Researcher: The target is a DUF3850 domain-containing protein from Flavobacteriales, with this sequence: MRVHELKVKQPFYDDLYFQKKSFEVRLNDRNYKKGDILHLKEFPKENFEKQTGLFREVIYILEGGEYGIKKDYVVLGLKKIEIK
The starting antibody Fv, numbered sequentially along each chain, is: VH: EVQLVESGGGLVQPGGSLRLSCAASGYTISDYVMNWVRQAPGKGLEWVGMILAKVNLERYNQKFKDRFTISVDKSKNTLYLQMNSLRAEDTAVYYCARTDTGPSSNTFHYWGQGTLVTVSS VL: DIQMTQSPSSLSASVGDRVTITCRASKTIKKFLAWYQQKPGKAPKLLIYSASTLKSGVPSRFSGSGSGTDFTLTISSLQPEDFATYYCQQDNDDDHTFGQGTKVEIK

Predicted complex (target, then binder):
Amino acid sequence: MRVHELKVKQPFYDDLYFQKKSFEVRLNDRNYKKGDILHLKEFPKENFEKQTGLFREVIYILEGGEYGIKKDYVVLGLKKIEIK
Amino acid sequence: EVQLVESGGGLVQPGGSLRLSCAASGYTISDYVMNWVRQAPGKGLEWVGMILAKVNLERYNQKFKDRFTISVDKSKNTLYLQMNSLRAEDTAVYYCARTDTGPSSNTFHYWGQGTLVTVSS
Amino acid sequence: DIQMTQSPSSLSASVGDRVTITCRASKTIKKFLAWYQQKPGKAPKLLIYSASTLKSGVPSRFSGSGSGTDFTLTISSLQPEDFATYYCQQDNDDDHTFGQGTKVEIK
Repeated sequence: MRVHELKVKQPFYDDLYFQKKSFEVRLNDRNYKKGDILHLKEFPKENFEKQTGLFREVIYILEGGEYGIKKDYVVLGLKKIEIK
Repeated sequence: EVQLVESGGGLVQPGGSLRLSCAASGYTISDYVMNWVRQAPGKGLEWVGMILAKVNLERYNQKFKDRFTISVDKSKNTLYLQMNSLRAEDTAVYYCARTDTGPSSNTFHYWGQGTLVTVSS
Repeated sequence: DIQMTQSPSSLSASVGDRVTITCRASKTIKKFLAWYQQKPGKAPKLLIYSASTLKSGVPSRFSGSGSGTDFTLTISSLQPEDFATYYCQQDNDDDHTFGQGTKVEIK
């Protein structure tokens, strides 16, 4: 299981926060796998390094090369995780 | 600056139990994947398991799953390894190690100095 | 279950030599391989991740290459402080399997 810290700009950060958006489209430079954790942080943001951010579990992966998605990209389906 | 300090190693009889500690400083331990890695004398490295305490997620090398338990005390910023039913082959130096959440998110960027566990009659 | 095999198990070399160590995975791990250096009595130290990316502060004489199943660590000009044991580690799955190590000794 990997944890991937990712910068997310507005309005996508709020859309993820309110669960209007439950996916990410990313260059696959991180070896994303089902069960990996995304640590999503709003960027730009004052005190970026200290923000709590959002945690999401990767539950689905669509690899690029189909549906108009570039071969080097992935679509990650996400599930909310409770912070303890 | 990130520092990791293991403790709790020592001599234990076969079948015994021991709890190792890893005190972390310079960061909040629950925000990062924390790992245990061991090295038997004169041998290579063996991953034991990991925890991401922020979301209560644990993974173990299948070899240890029934006997070893990893936990975190957030208030003490400390990682633990509970080892039960110890055997002679568990004799090793035990390291705690931290991954990073950046582009290198699954490699061990920080290591403690290790604590020696000796299992012998 | 991914097995990692290093070659050679040990080698002898002189200061200034070019040293090459290989690591083979039992199945593809893409570029997700790390290299560590360990000196006697010390914890391992990360040198390279993602097959070829140097960790900050690691001397440029260290380089990594490869993808898929075959990977190489190269030291372009061996220094006295480079005599150590080197481990590869796959990070393509959750098992974090290490190679058995390569000891680099003074000739």

Modeller: All structures and effects on binding here are computed, with nothing measured in an assay.

Researcher: What does heavy-chain lysine 54 to alanine do?

Modeller: By the model, this mutant is more likely to bind, and it becomes the current lead. In CDR-H2, Lys54 lies against the target's Phe55 and Ile83 and forms a backbone hydrogen bond with its Lys84. Alanine keeps only the Phe55 contact, so the contacts don't explain the gain. Perhaps a long, charged side chain is costly beside hydrophobic residues.

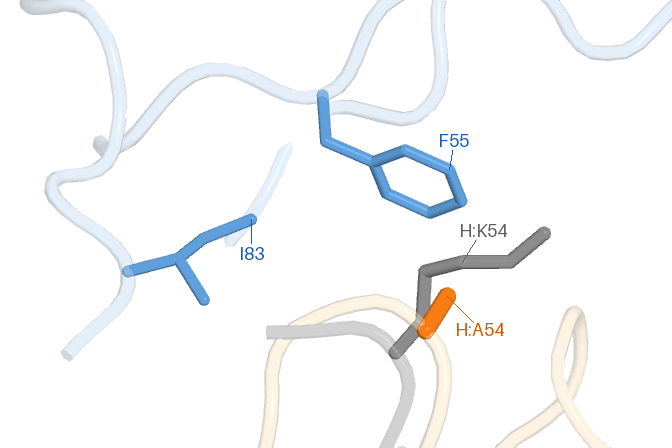
Heavy-chain lysine 54 to alanine, with the old side chain in gray, the new one in orange and the target's Phe55 and Ile83 in blue. These views use one predicted model apiece and draw its polar contacts as dashes; the text goes by what most predictions agree on, which may be fewer bonds.

Researcher: And heavy-chain glycine 102 to serine with proline 103 to glycine?

Modeller: Predicted binding becomes more likely, so both edits carry forward. In CDR-H3, Gly102 has a backbone hydrogen bond to the target's Arg30, and Pro103 grazes its Asp29 and Arg30. Neither replacement holds a steady contact here. However, heavy-chain Ser104 gains a backbone hydrogen bond to target Arg2, while heavy-chain Asp31 and Leu52 meet target Thr52 and Phe55 respectively. Swapping rigid proline for flexible glycine may let the loop resettle, though the edits can't be separated.

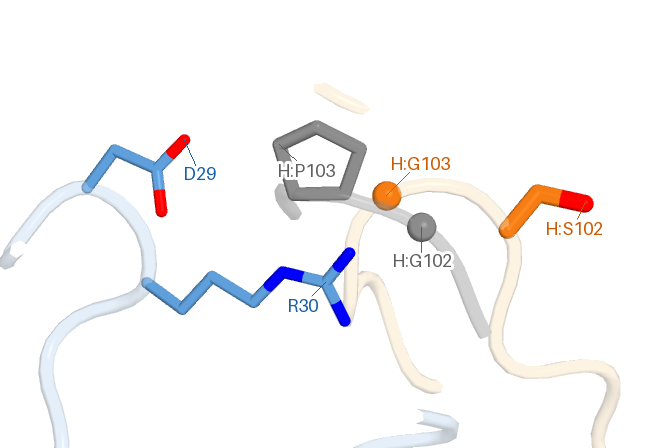
Heavy-chain glycine 102 to serine and proline 103 to glycine, near the target's Asp29 and Arg30.

Researcher: What about heavy-chain leucine 52 to isoleucine with arginine 59 to tyrosine?

Modeller: That mutant is less likely to bind, by the model, and the current lead stays. In CDR-H2, isoleucine touches the target's Phe55 as leucine does. Tyr59 rests against the target's Met1, which arginine only brushes, but heavy-chain Leu57 loses its own contact with Met1. The ring may merely displace a useful neighbour, or isoleucine's branching may fit less well.

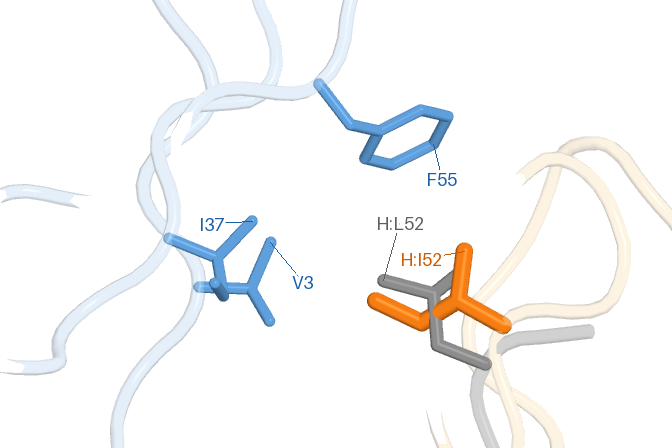
Heavy-chain leucine 52 to isoleucine, with the target's Val3, Ile37 and Phe55.

Researcher: How does light-chain asparagine 92 to aspartate fare?

Modeller: The predicted chance of binding is about the same, so asparagine stays. This CDR-L3 position keeps its backbone hydrogen bond to the target's Arg2, and aspartate adds salt bridges to that arginine and to target Lys33. The cost of stripping water from the charges may cancel their attraction.

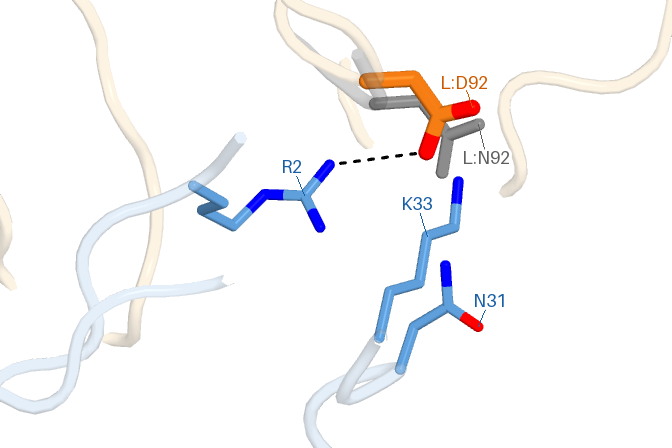
Light-chain asparagine 92 to aspartate, with the target's Arg2, Asn31 and Lys33.

Researcher: Take heavy-chain alanine 54 to threonine with light-chain phenylalanine 32 to leucine.

Modeller: The model makes binding less likely, and neither edit is kept. Threonine touches the target's Phe55 just as alanine does. In CDR-L1, Phe32 lies against the target's Arg2 and Asn31, whereas leucine reaches only Asn31. Losing a flat ring beside arginine is a plausible cause, but threonine could contribute.

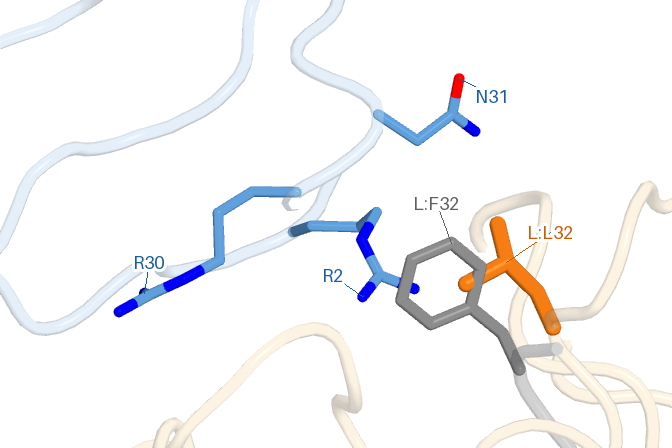
Light-chain phenylalanine 32 to leucine, with the target's Arg2, Arg30 and Asn31.

Researcher: What happens with heavy-chain aspartate 31 to asparagine and valine 55 to isoleucine?

Modeller: This pair is more likely to bind, by the model, and gives the current lead. In CDR-H1, asparagine stays against the target's Thr52 but lacks aspartate's hydrogen bond to it. In CDR-H2, valine touches the target's Phe55 and Ile81, and isoleucine's extra carbon also reaches its Ile37. Fuller coverage of that hydrophobic patch may help, as may shedding aspartate's charge.

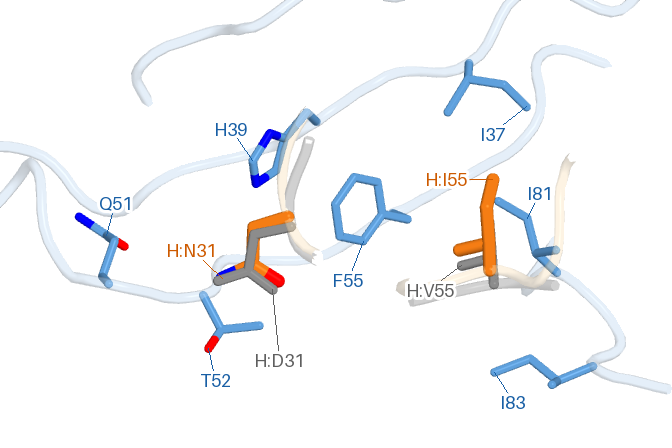
Heavy-chain valine 55 to isoleucine and aspartate 31 to asparagine, with target residues including Ile37, Thr52, Phe55 and Ile81.

Researcher: And heavy-chain threonine 101 to glutamine with light-chain phenylalanine 32 to threonine?

Modeller: Binding is predicted to be less likely, so both are dropped. Heavy-chain Thr101 sits against the target's Val3 and shares a backbone-to-backbone hydrogen bond with its Glu5. Glutamine gives up that bond, instead touching target His4 and Glu5 and hydrogen bonding to target Arg30 and the Val3 backbone. Heavy-chain Ser102 loses the backbone bond to Arg30 that it has in the current lead. Light-chain Thr32 only skims target Arg2 and misses target Asn31. The new bonds apparently don't repay these losses.

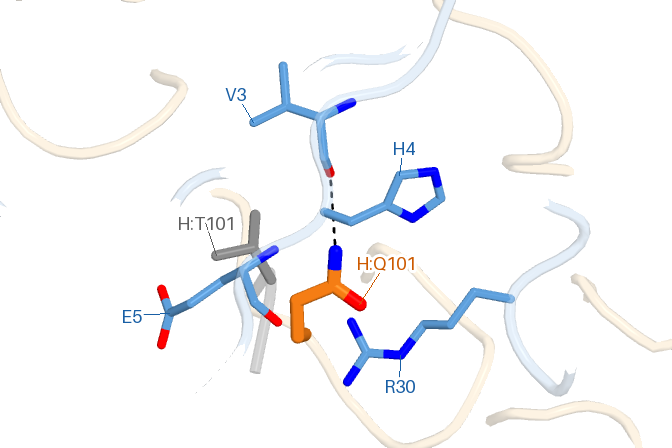
Heavy-chain threonine 101 to glutamine, with the old binder laid onto the new pose beside the target's Val3, His4, Glu5 and Arg30.

Researcher: What about light-chain phenylalanine 32 to lysine alone?

Modeller: It is far less likely to bind, by the model, and phenylalanine stays. The mutant has no reliable predicted placement on the target, so its contacts can't be read. Presumably it is costly to remove the ring from the target's Arg2 and Asn31 and put a positive charge beside that arginine.

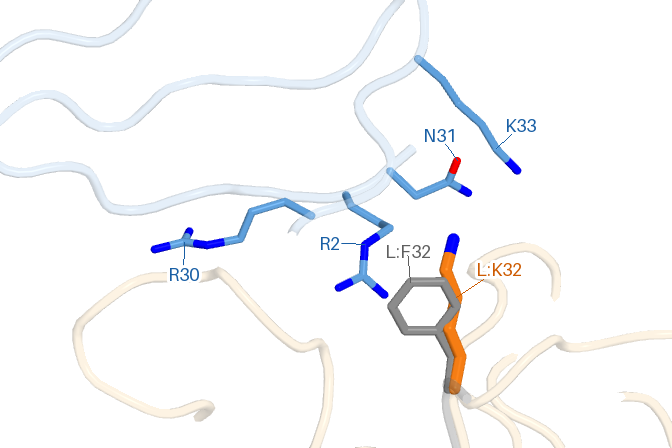
Light-chain phenylalanine 32 to lysine, laid onto the earlier design's pose beside the target's Arg2, Arg30, Asn31 and Lys33.

Researcher: Consider heavy-chain serine 102 to phenylalanine with serine 105 to glycine.

Modeller: The predicted likelihood of binding falls sharply, and the current lead stands. Ser102 touches the target's Glu5 and bonds through its backbone to target Arg30. Phenylalanine spreads over the target's Glu5, Lys7 and Phe48 but loses that bond. Position 105 has only a glancing contact with target Arg2 either way. Heavy-chain Leu52 gains target Val3, while heavy-chain Asn106 loses its hydrogen bond to the Val3 backbone. Bulk or added flexibility may pull CDR-H3 out of register.

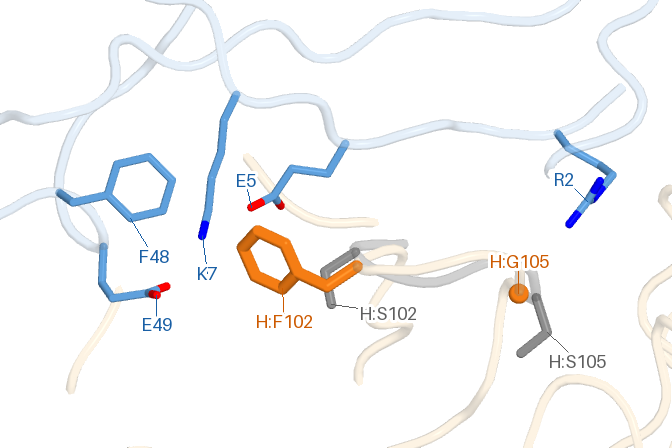
Heavy-chain serine 102 to phenylalanine and serine 105 to glycine, with target residues including Arg2, Glu5, Lys7 and Phe48.

Researcher: And heavy-chain threonine 101 to arginine with serine 105 to tryptophan?

Modeller: By the model, this mutant is much less likely to bind, so it is set aside. Arginine trades threonine's hold on the target's Val3 and Glu5 for contact with its Glu49. Tryptophan finds no lasting partner where serine brushes target Arg2. Heavy-chain Leu52 gains target Val3, but heavy-chain Asn31 leaves target Thr52, and heavy-chain Gly103 and Asn106 lose their hydrogen bonds to target Arg30 and Val3. The larger side chains seem to unseat the loop.

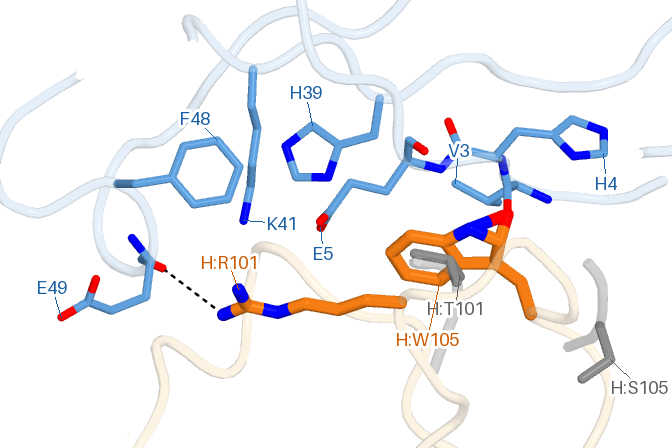
Heavy-chain threonine 101 to arginine and serine 105 to tryptophan, with target residues including Val3, Glu5 and Glu49.

Researcher: What does heavy-chain tyrosine 32 to lysine do with serine 104 to proline?

Modeller: Together they make binding more likely, by the model, and this becomes the current lead. In CDR-H1, tyrosine hydrogen bonds to the target's Lys41. Lysine instead forms a salt bridge with target Glu5, despite the like charge of Lys41 nearby. Proline gives up serine's backbone bond to target Arg2 and only grazes the target's Arg2, Asp29 and Arg30. Heavy-chain Leu52 and Asn106 gain contact with target Val3 and Arg2 respectively, while light-chain Asp91 loses its salt bridge to Arg2. Either the new charge pair or a stiffer CDR-H3 could account for the gain.

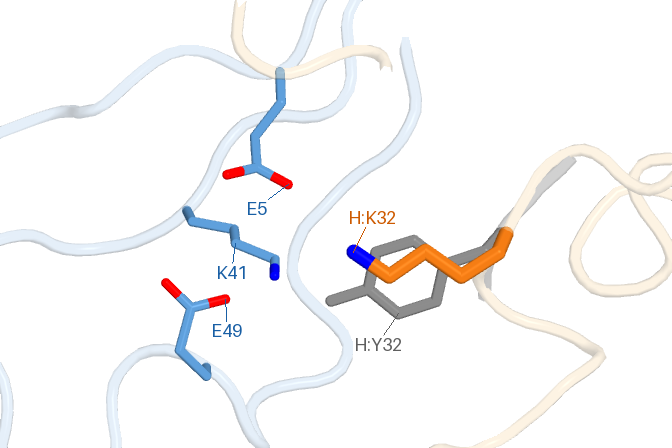
Heavy-chain tyrosine 32 to lysine, with the target's Glu5, Lys41 and Glu49.

Researcher: How about heavy-chain asparagine 106 to leucine with light-chain asparagine 92 to tryptophan?

Modeller: The modelled chance of binding drops, so both asparagines remain. Leucine still touches the target's Arg2, but its side chain cannot make asparagine's hydrogen bond to the target's Val3 backbone. Tryptophan moves position 92's backbone bond from target Lys33 to target Asn31 and rests against the latter. Light-chain Lys30 loses its hold on Asn31, though light-chain Phe32 gains target Arg30. The added nonpolar surface seems a poor trade for the hydrogen bonds.

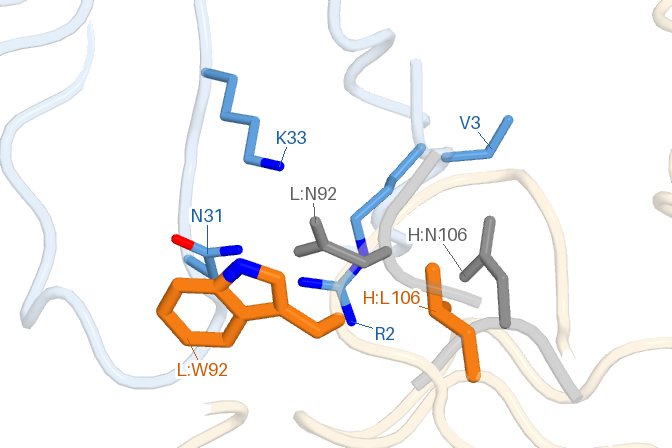
Light-chain asparagine 92 to tryptophan and heavy-chain asparagine 106 to leucine, with the target's Arg2, Val3, Asn31 and Lys33.

Researcher: And heavy-chain serine 102 to tryptophan with asparagine 106 to valine?

Modeller: This mutant is far less likely to bind, by the model, and isn't kept. Tryptophan retains the backbone bond to target Arg30 and reaches the target's Glu5, Leu6, Lys7, Lys41 and Phe48. Yet valine loses the bond to target Val3, heavy-chain Thr101 loses its bond to Glu5, and heavy-chain Asp100 comes near that glutamate's like charge. Light-chain Phe32 also shifts from target Arg2 to target Asp29 and Arg30. Broad contact apparently can't replace the hydrogen bonds along the target's strand.

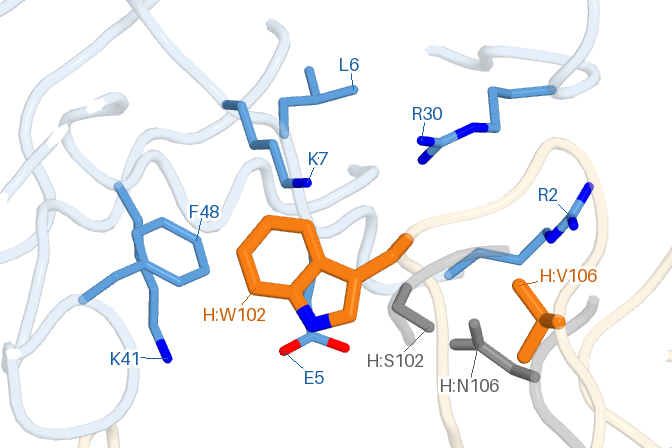
Heavy-chain serine 102 to tryptophan and asparagine 106 to valine, with target residues including Arg2, Glu5, Arg30 and Phe48.

Researcher: What about light-chain phenylalanine 32 to tyrosine?

Modeller: It is about as likely to bind, by the model, so the current lead is unchanged. Both rings lie against the target's Arg2 and Asn31, and the hydroxyl adds no contact. Alongside the leucine, threonine and lysine mutants, this suggests the aromatic ring is what matters.

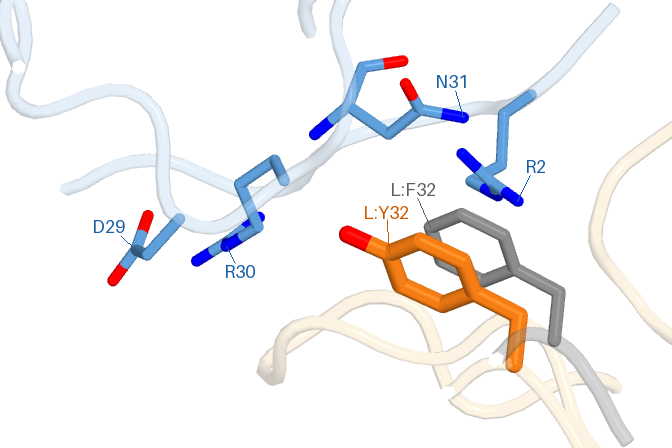
Light-chain phenylalanine 32 to tyrosine, with the target's Arg2, Asp29, Arg30 and Asn31.

Researcher: And heavy-chain isoleucine 55 to alanine with serine 102 to asparagine?

Modeller: Predicted binding becomes less likely, and neither edit carries forward. Alanine keeps the target's Phe55 but loses its Ile37 and Ile81, although heavy-chain Leu57 picks up Ile37. Asparagine keeps the backbone bond to target Arg30 and adds contact with target Glu5. An underfilled hydrophobic patch is a plausible cause, though asparagine may share the responsibility.

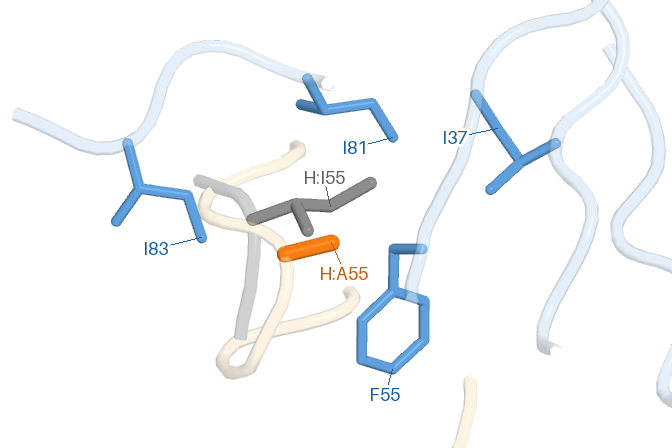
Heavy-chain isoleucine 55 to alanine, with the target's Ile37, Phe55, Ile81 and Ile83.

Researcher: Which design is best overall?

Modeller: The current lead, with heavy-chain Asn31, Lys32, Ala54, Ile55, Ser102, Gly103 and Pro104 and the original light chain. By the model, it is far more likely to bind than the start, and its interface is confidently predicted. Its sequence is: VH: EVQLVESGGGLVQPGGSLRLSCAASGYTISNKVMNWVRQAPGKGLEWVGMILAAINLERYNQKFKDRFTISVDKSKNTLYLQMNSLRAEDTAVYYCARTDTSGPSNTFHYWGQGTLVTVSS VL: DIQMTQSPSSLSASVGDRVTITCRASKTIKKFLAWYQQKPGKAPKLLIYSASTLKSGVPSRFSGSGSGTDFTLTISSLQPEDFATYYCQQDNDDDHTFGQGTKVEIK

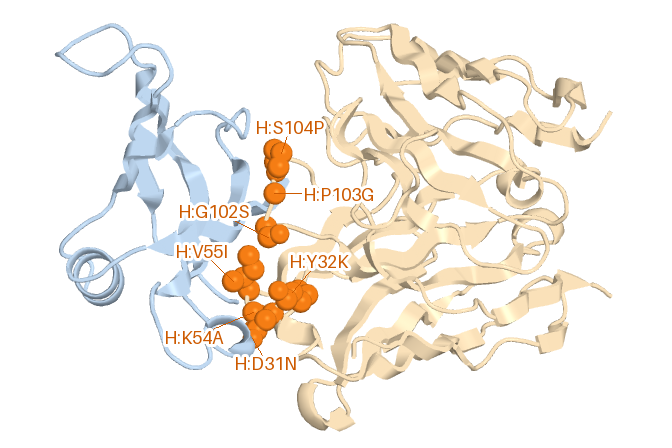
The whole final complex, with the target in pale blue, the binder in pale orange and side chains that differ from the start as orange spheres.

Researcher: What does this target want from a binder?

Modeller: The predictions favor hydrogen bonds to the backbone of its first strand, with heavy-chain Thr101 reaching Glu5 and heavy-chain Asn106 reaching Val3. Heavy-chain Lys32 adds a salt bridge to Glu5, and small residues at heavy-chain 102 and 103 bond through their backbones to target Arg30.

They favor aliphatic side chains over the target's Val3, Ile37, Phe55 and Ile81, supplied by heavy-chain Val33, Leu52, Ile55 and a small Ala54. Heavy-chain Leu57 and Arg59 and light-chain Asp94 surround target Met1. An aromatic ring suits light-chain 32, against target Arg2 and Asn31, with light-chain Lys30, Asp91 and Asn92 making hydrogen bonds nearby.

They disfavor lysine at light-chain 32 and, judging only from paired edits, bulky residues at heavy-chain 101, 102 and 105 or nonpolar ones at 106. Extra contacts or salt bridges alone don't ensure a predicted gain, especially when they cost the bonds to the target's strand.